# A minibinder against 2-C-methyl-D-erythritol 2,4-cyclodiphosphate synthase

A tyrosine on the first strand of bacterial 2-C-methyl-D-erythritol 2,4-cyclodiphosphate synthase marks the site studied here, a largely nonpolar stretch of β-sheet with charged residues at its margins. The binder is a 64-residue helical protein. All structures and effects on binding are computed, and none has been measured.

Target: MRVGIGYDVHRFHGKGPLRLGGIIVPSARGLLGHSDADVLLHAVADALFGAIGAADIGEQFPSSDSKWRKVNSRRFIDAAIRQVRRKGFAVANIDATVVADTPKLIGYKTKMAKAISAMLKIAPSQVSVKAKTTETFCPGKEGIAAQAVVLLDKAKGKRQKAKGKRRGGTSFLLSFYFLLLPCLWARSGATP

Starting binder: MDKREIVRLLMKEHSRLFDNLFKEYIRKNGAKSADSIDSARFVFNKAHKEAREKMQKFLDELEQ

Predicted starting complex, target first:
């Protein structure tokens, strides 16, 4: 399995439209960007690229190139999934969070997840979209951020030779906490 | 293992790691560094590269 992580942030600018996750969300303000500024699609695309070790959106689609101006961000998704599949992977699951204080995103999260799953040609059950407010962080009042985690698996029809040594779920969770918590652990002085 | 649960846990831990690293960056570089989207992207790129490597190592060990 492969994991990828993506993040993007855009400032509020102008009157819209606001695009998030491939849908239009009612908002007093849009986002500043060279494309349609769909911060959620950018985060998902960068997570996909990161999972296969590809260059990020900024390197592959530089804002200095006029052919990427005003482009629909689904083009970045299409490029990302094509490269993922060419490397012999398929999307297993996506978890994404939109960080916005305004507009309120209740009622749109399922629509965003459905649009993303349709673009990727995967089941809606493979995409989760959550929303939270910043509480204390940038971009809070000044814009919208998104985070995405993508899990890739080997595509069907690829031969996998497992040695039959899979561990149980409990051992997996304990190993996961030990690998990811060292920074918090060392700071707090807590032991695992 | 349920792959949806794996991704949910990875996202939760990543969000917590990112928040802590961003707070530390602001503390070291001053409150005005939080007003720059470029500063946020810099912190993101550093934090996510390290987190991704640790998460990938964990997944590789799971598959052994």
């Amino acid at each position: 399995m492969r994991v990828g992580i993506g993040y993007d942030v855009h400032r509020f600018h102008g009157k819209g439209p606001l695009r998030l996750g491939g849908i239009i969300v009612p908002s007093a303000r849009g986002l500043l960007g060279h494309s349609d500024a769909d911060v959620l699609l950018h985060a998902v695309a960068d997570a996909l690229f990161g999972a296969i070790g590809a260059a990020d959106i900024g390197e592959q689609f530089p804002s200095s190139d006029s052919k990427w101006r005003k482009v629909n961000s689904r083009r970045f998704i299409d490029a990302a999934i094509r490269q993922v599949r060419r490397k012999g992977f398929a999307v297993a699951n996506i978890d994404a969070t939109v960080v916005a204080d305004t507009p309120k995103l209740i009622g749109y999260k399922t629509k965003m997840a459905k649009a993303i799953s349709a673009m990727l040609k995967i089941a809606p059950s493979q995409v989760s979209v959550k929303a939270k407010t910043t509480e204390t962080f940038c971009p809070g009042k000044e814009g919208i951020a998104a985070q995405a985690v993508v899990l890739l698996d080997k595509a069907k029809g690829k031969r996998q030779k497992a040695k039959g040594k899979r561990r149980g779920g409990t051992s997996f969770l304990l190993s996961f906490y030990f690998l990811l918590l060292p920074c918090l652990w060392a700071r707090s002085g807590a032991t695992p | 293992m349920d792959k949806r649960e794996i991704v949910r846990l990875l996202m939760k831990e990543h969000s917590r790691l990112f928040d802590n690293l961003f707070k530390e960056y602001i503390r070291k570089n001053g409150a005005k560094s939080a007003d720059s989207i470029d500063s946020a992207r810099f912190v993101f790129n550093k934090a996510h590269k390290e987190a991704r490597e640790k998460m990938q190592k964990f997944l590789d060990e799971l598959e052994q």

At the start, binder helix 1 covers target residues including N93, D95, V149 and L151, while helix 3 follows the first strand from M1 past Y7 to R11. Each candidate makes its replacements in the best design so far.

## Helix 3 along the first strand

The first candidate carries F44Y, at a phenylalanine that packs against target G6 and Y7. The predicted outcome for target engagement is no change, and the starting design stays. In a shifted pose, the tyrosine keeps both contacts and adds a hydrogen bond to the backbone of target I5. That bond may only repay the cost of taking a hydroxyl out of water.

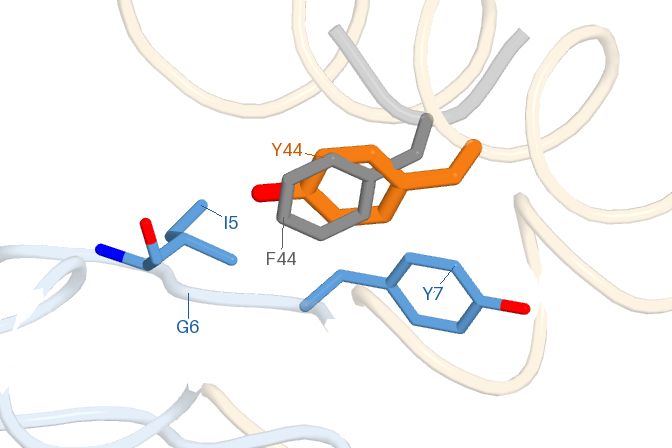
F44Y beside target I5, G6 and Y7, with the old side chain gray, the new one orange and target residues blue. Only one of the repeated predictions is pictured each time, with dashes for its possible hydrogen bonds; only those that persist from model to model count as bonds in the text.

I37L replaces an isoleucine that rests on target V9 and R11. Modelled association with the target deteriorates, and isoleucine is retained. The variant has no reliable pose, so its contacts cannot be read. Because the two side chains are isomers, shape is a plausible cause.

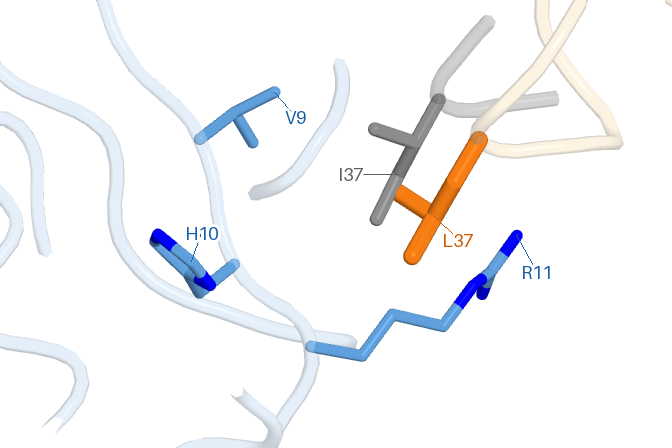
I37L laid onto the earlier design's pose, with target V9, H10 and R11.

The next candidate pairs D35G, at a helix 2 residue without a lasting target contact, with M55L, at a methionine touching target V3 and I5. With both in place, predicted binding is about the same, and neither is kept. The pose moves: G35 stays out of contact, L55 reaches only V3, and binder F58 leaves target F176. Those lost contacts appear dispensable.

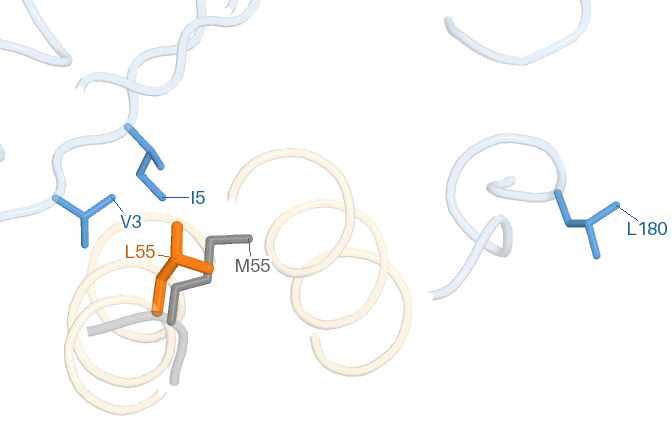
M55L with target V3, I5 and L180.

## The sheet and the target's C-terminal segment

D19P replaces a helix 1 aspartate that only grazes target K132. The model says it strengthens the interface, and this becomes the best design so far. P19 packs against target Y177 in a new pose, with binder K3, I6 and S15 gaining contacts and V7, M11 and I37 each losing one. Proline removes a charge and tends to bend a helix, either of which could underlie the reseating.

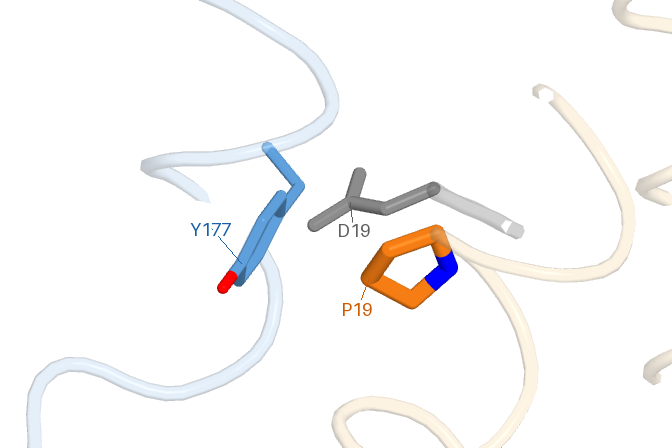
D19P with target Y177, the old binder laid onto the new pose.

F44R returns to the phenylalanine on target Y7. This variant wins on predicted affinity and is carried forward. Arginine still packs on Y7, but the binder shifts: its S15 forms a hydrogen bond to target S175 and its F22 meets target P182, while P19 leaves target Y177. All three residues tried here contact Y7, so a ring is not required. Arginine may suit the position by offering a long packing surface with a tip that can remain solvated.

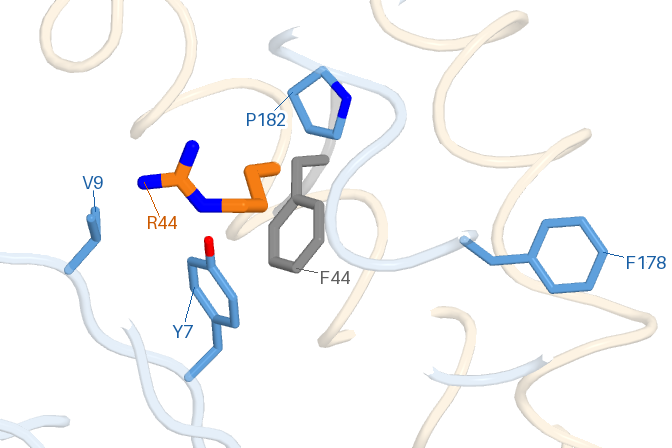
F44R with target Y7, V9, F178 and P182.

H48M and E63A come together. Binder H48 lies against target Y7, and E63 packs on target M1 and hydrogen-bonds to its backbone. The computed outcome for engagement is a loss, and the pair is dropped. M48 spans target I5, G6 and Y7, but A63 scarcely reaches M1, and in the altered pose binder F22, R52 and M55 each lose a contact. These scattered losses may outweigh the methionine's packing, though neither replacement can be singled out.

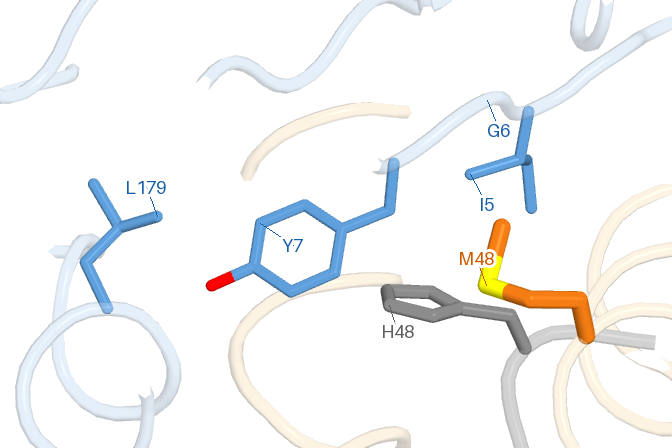
H48M with target I5, G6, Y7 and L179.

L10V and S15A both shorten helix 1 side chains. L10 packs on target V3, while S15 hydrogen-bonds to target S175 and touches F178. Predicted association deteriorates sharply, and both are discarded. V10 and A15 hardly reach V3 and S175, respectively, and binder H48, R52 and M55 give up packing on the first strand. Losing a nonpolar contact and a hydrogen bond together is a likely cause, but their shares are unknown.

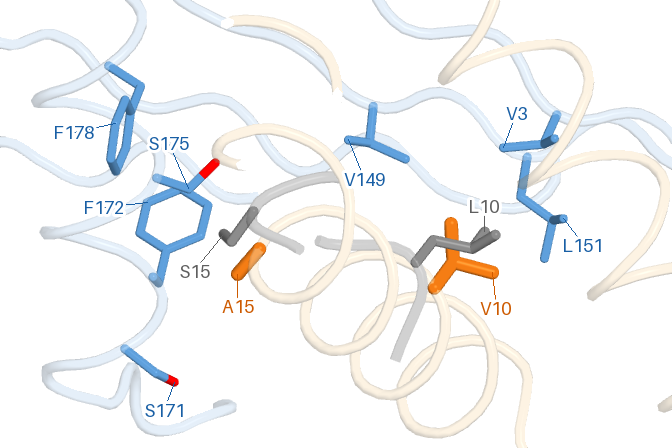
S15A and L10V with target V3, V149, L151, S171, F172, S175 and F178.

## The center of the sheet and its charged rim

One candidate combines H14F, H48M and R52Q. Binder H14 touches target I5 and L179, and H48 touches target Y7. R52 hydrogen-bonds to the backbone of target V3 and packs on G4, I5 and G50. With this trio in place, predicted binding is stronger, and all three are kept.

After a shift in pose, F14 covers target I5, G6 and V149, M48 packs on I5, and Q52 hydrogen-bonds to the backbone of both V3 and I5. Binder V7, L10 and M11 gain packing, although S15 releases target S175. Nonpolar side chains plausibly suit this surface better than histidines, and a glutamine amide can both donate to and accept from an exposed strand. The credit belongs to the set, especially as H48M also appears in an earlier unfavorable pair.

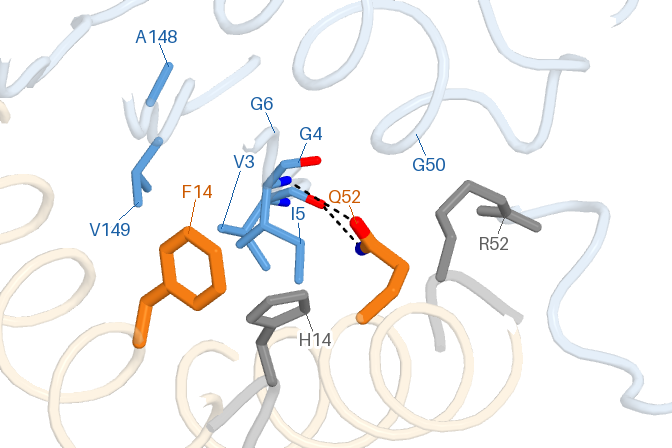
R52Q and H14F with target V3, G4, I5, G6, G50, A148 and V149.

D38E and N45K alter two loosely engaged binder residues: D38 has no persistent partner, and N45 only brushes target F176. The model says the pair strengthens the interface, and it joins the best design so far. E38 remains free, whereas K45 forms a salt bridge with target D56. The pose adjusts, extending binder M48 over target G6 and Y7 and bringing Q52 onto target G50. The new charge pair is the likeliest explanation, although it is not tested separately.

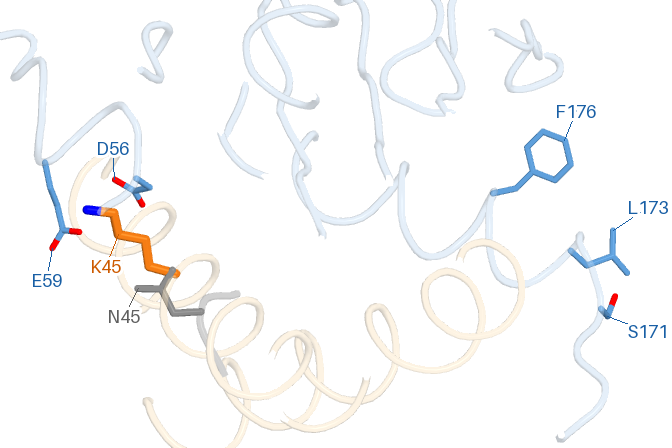
N45K with target D56, E59, S171, L173 and F176.

R4S, R8W and L10A all fall in helix 1. Binder R4 skims target N93 and S125, R8 sits near the like-charged target K130, and L10 packs on target V3 and V149. The variant ties on predicted affinity and is not adopted. In a shifted pose, S4 and A10 make only glancing contacts, W8 packs on target R167, and binder I37 and E38 engage target V9 and R11. These gains and the removal of a repulsion may offset the smaller residue at position 10. Shortening L10 is therefore not always costly.

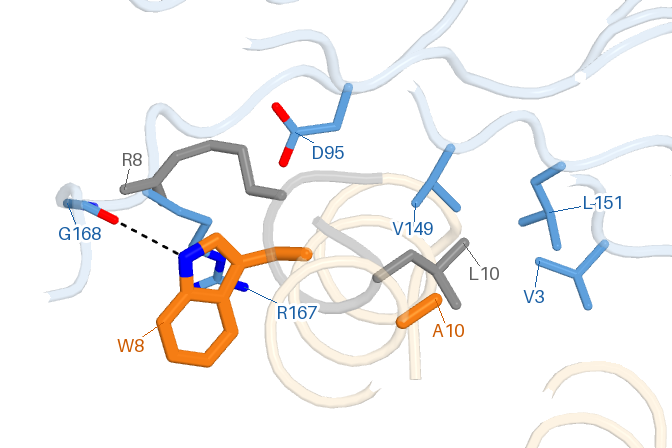
R8W and L10A with target V3, D95, V149, L151, R167 and G168.

S15N replaces a serine that now hydrogen-bonds to target Q147, and the accompanying E53P replaces a glutamate with no stable target contact. The computed outcome for engagement is an improvement, and both are carried forward. N15 keeps the bond to Q147, and P53 stays off the target. Binder I37 gains packing on target V9, and E38 forms a salt bridge with target R11. The preceding candidate gains the same contacts and only ties, so they do not fully explain the result.

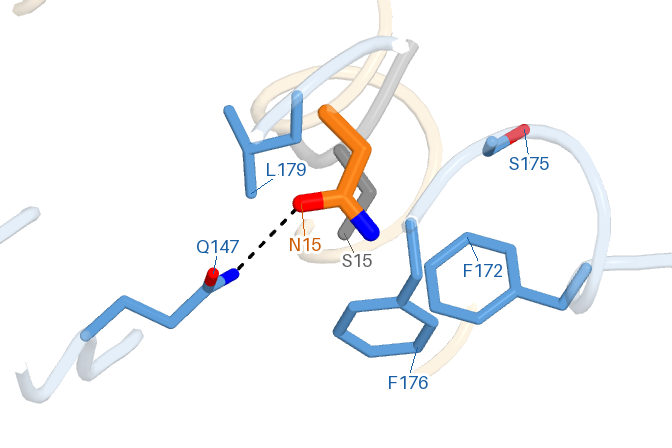
S15N with target Q147, F172, S175, F176 and L179.

A51L enlarges a binder alanine that just reaches target I5. Modelled association deteriorates, so alanine stays. Leucine does pack on I5, but the binder moves. Despite new contacts elsewhere, its M48 leaves target I5 and G6, and its K45 loses the salt bridge with target D56. The added bulk probably displaces a neighbor that already covers this surface.

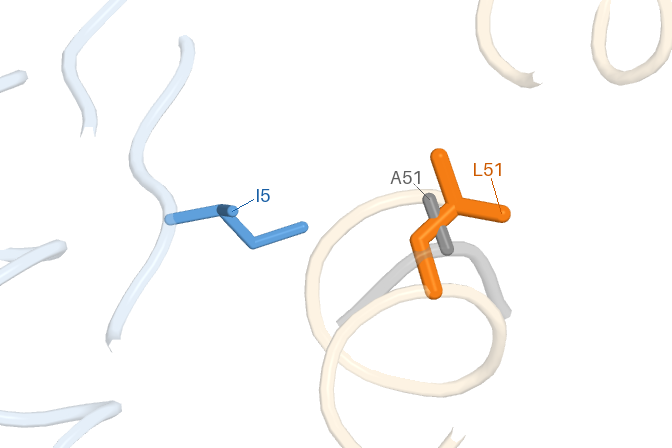
A51L with target I5, the old binder laid onto the new pose.

## The C-terminal part of helix 3

E63A is now tried alone, removing the glutamate that packs on target M1 and bonds to its backbone. With it in place, predicted binding is about the same, and E63 is retained. A63 only grazes target M1 and K161 to K163, and binder K3 also leaves M1. This peripheral hydrogen bond seems to contribute little in the current design.

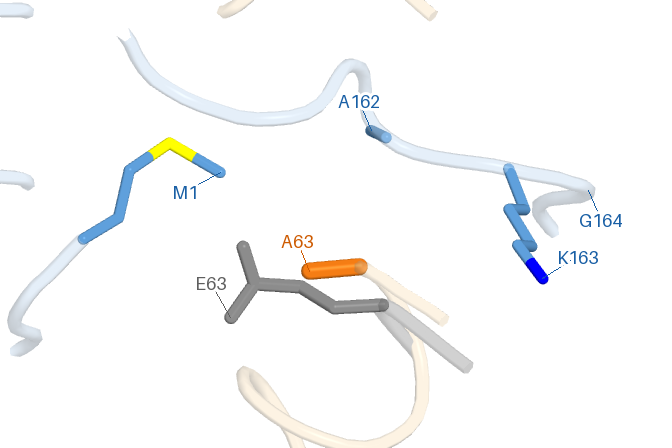
E63A with target M1, A162, K163 and G164.

M55I replaces the methionine resting on target I5. The model says it leaves the interface strength intact, and methionine stays. Isoleucine contacts both target V3 and I5 in a shifted pose. Together with the earlier leucine, this suggests that the position accepts several aliphatic shapes.

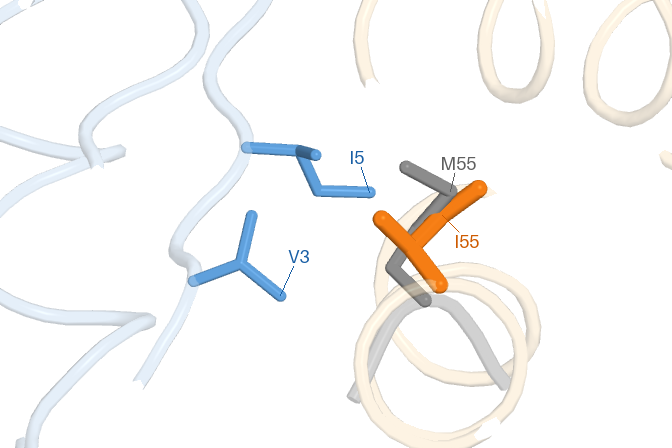
M55I with target V3 and I5.

Another candidate combines R16K and E24K, at binder residues without regular target contacts, with M55I at the methionine on target I5. It ties on predicted affinity and is set aside. I55 again touches target V3 and I5, while binder F14 slips off target V149 as the pose changes. Neither lysine engages the target, which probably explains why even a charge reversal goes unnoticed.

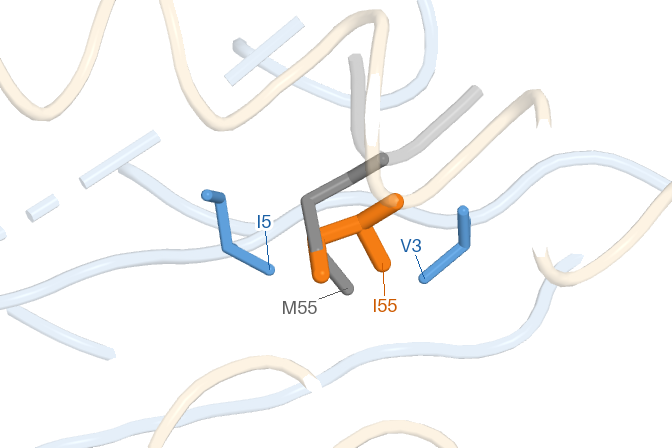
M55I in the triple variant, with target V3 and I5.

K57E reverses the charge of a binder residue that has no steady partner. The predicted outcome for engagement is no change, and lysine is kept. The glutamate also finds no partner, consistent with a position exposed to solvent.

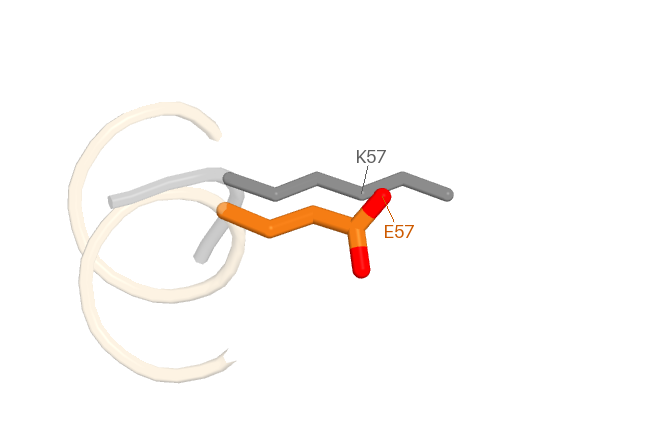
K57E, with no target residue close enough to be drawn.

E61R makes the opposite reversal at another unengaged binder position. Modelled association holds, and the replacement is not adopted. R61 makes no lasting contact, and binder E63 loses its hydrogen bond to target M1, again suggesting that this bond matters little.

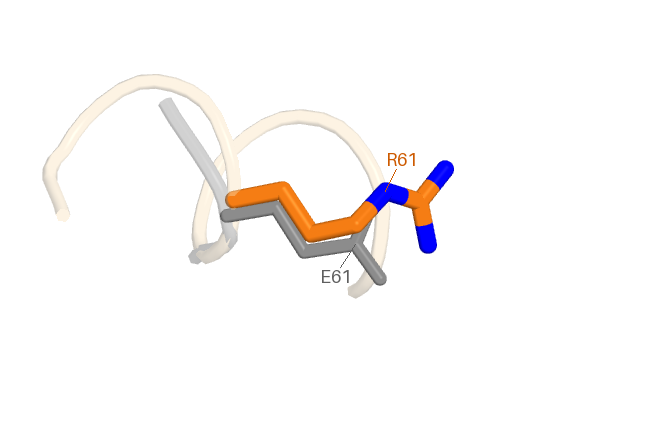
E61R, with no target residue close enough to be drawn.

## The resulting interface

The best design overall carries H14F, S15N, D19P, D38E, F44R, N45K, H48M, R52Q and E53P. It is predicted to bind far better than the starting design, with a confidently modelled interface.

Final binder: MDKREIVRLLMKEFNRLFPNLFKEYIRKNGAKSADSIESARFVRKKAMKEAQPKMQKFLDELEQ

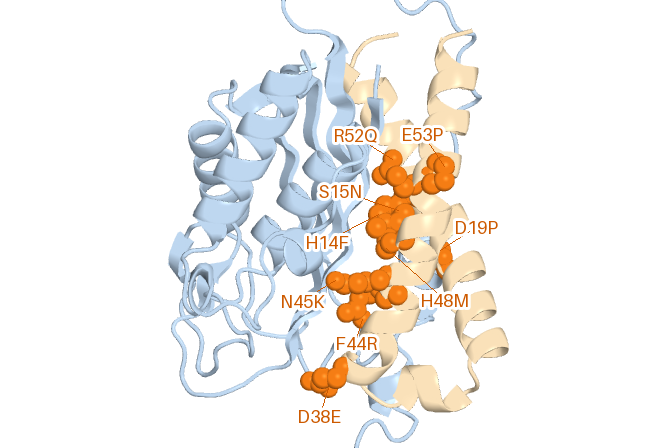
The final complex, with the target pale blue, the binder pale orange and side chains that differ from the start as orange spheres.

The predictions favor nonpolar coverage of target V3, I5, V149 and L151, supplied by binder I6, V7, L10, M11, F14, M48, M55 and L59. Target Y7 takes the ring of binder F18 and the long side chains of R44 and M48, with arginine preferred to phenylalanine at position 44. Binder P19 and F22 meet target F178 and W185.

Around this core, the favored design places amides where hydrogen bonds are available: binder Q52 and Q56 on the first strand's backbone, and N15 on target Q147. Complementary charges line the rim, with binder K3, E38 and K45 facing target D153, R11 and D56. Several of these features arise in groups or are never varied, so their individual worth is uncertain.

The predictions argue against leucine in place of binder I37, leucine's bulk at position 51, and trimming positions 10 and 15 together. Other aliphatic residues at position 55 and charge reversals at positions 24, 57 and 61 appear tolerated but bring no predicted gain.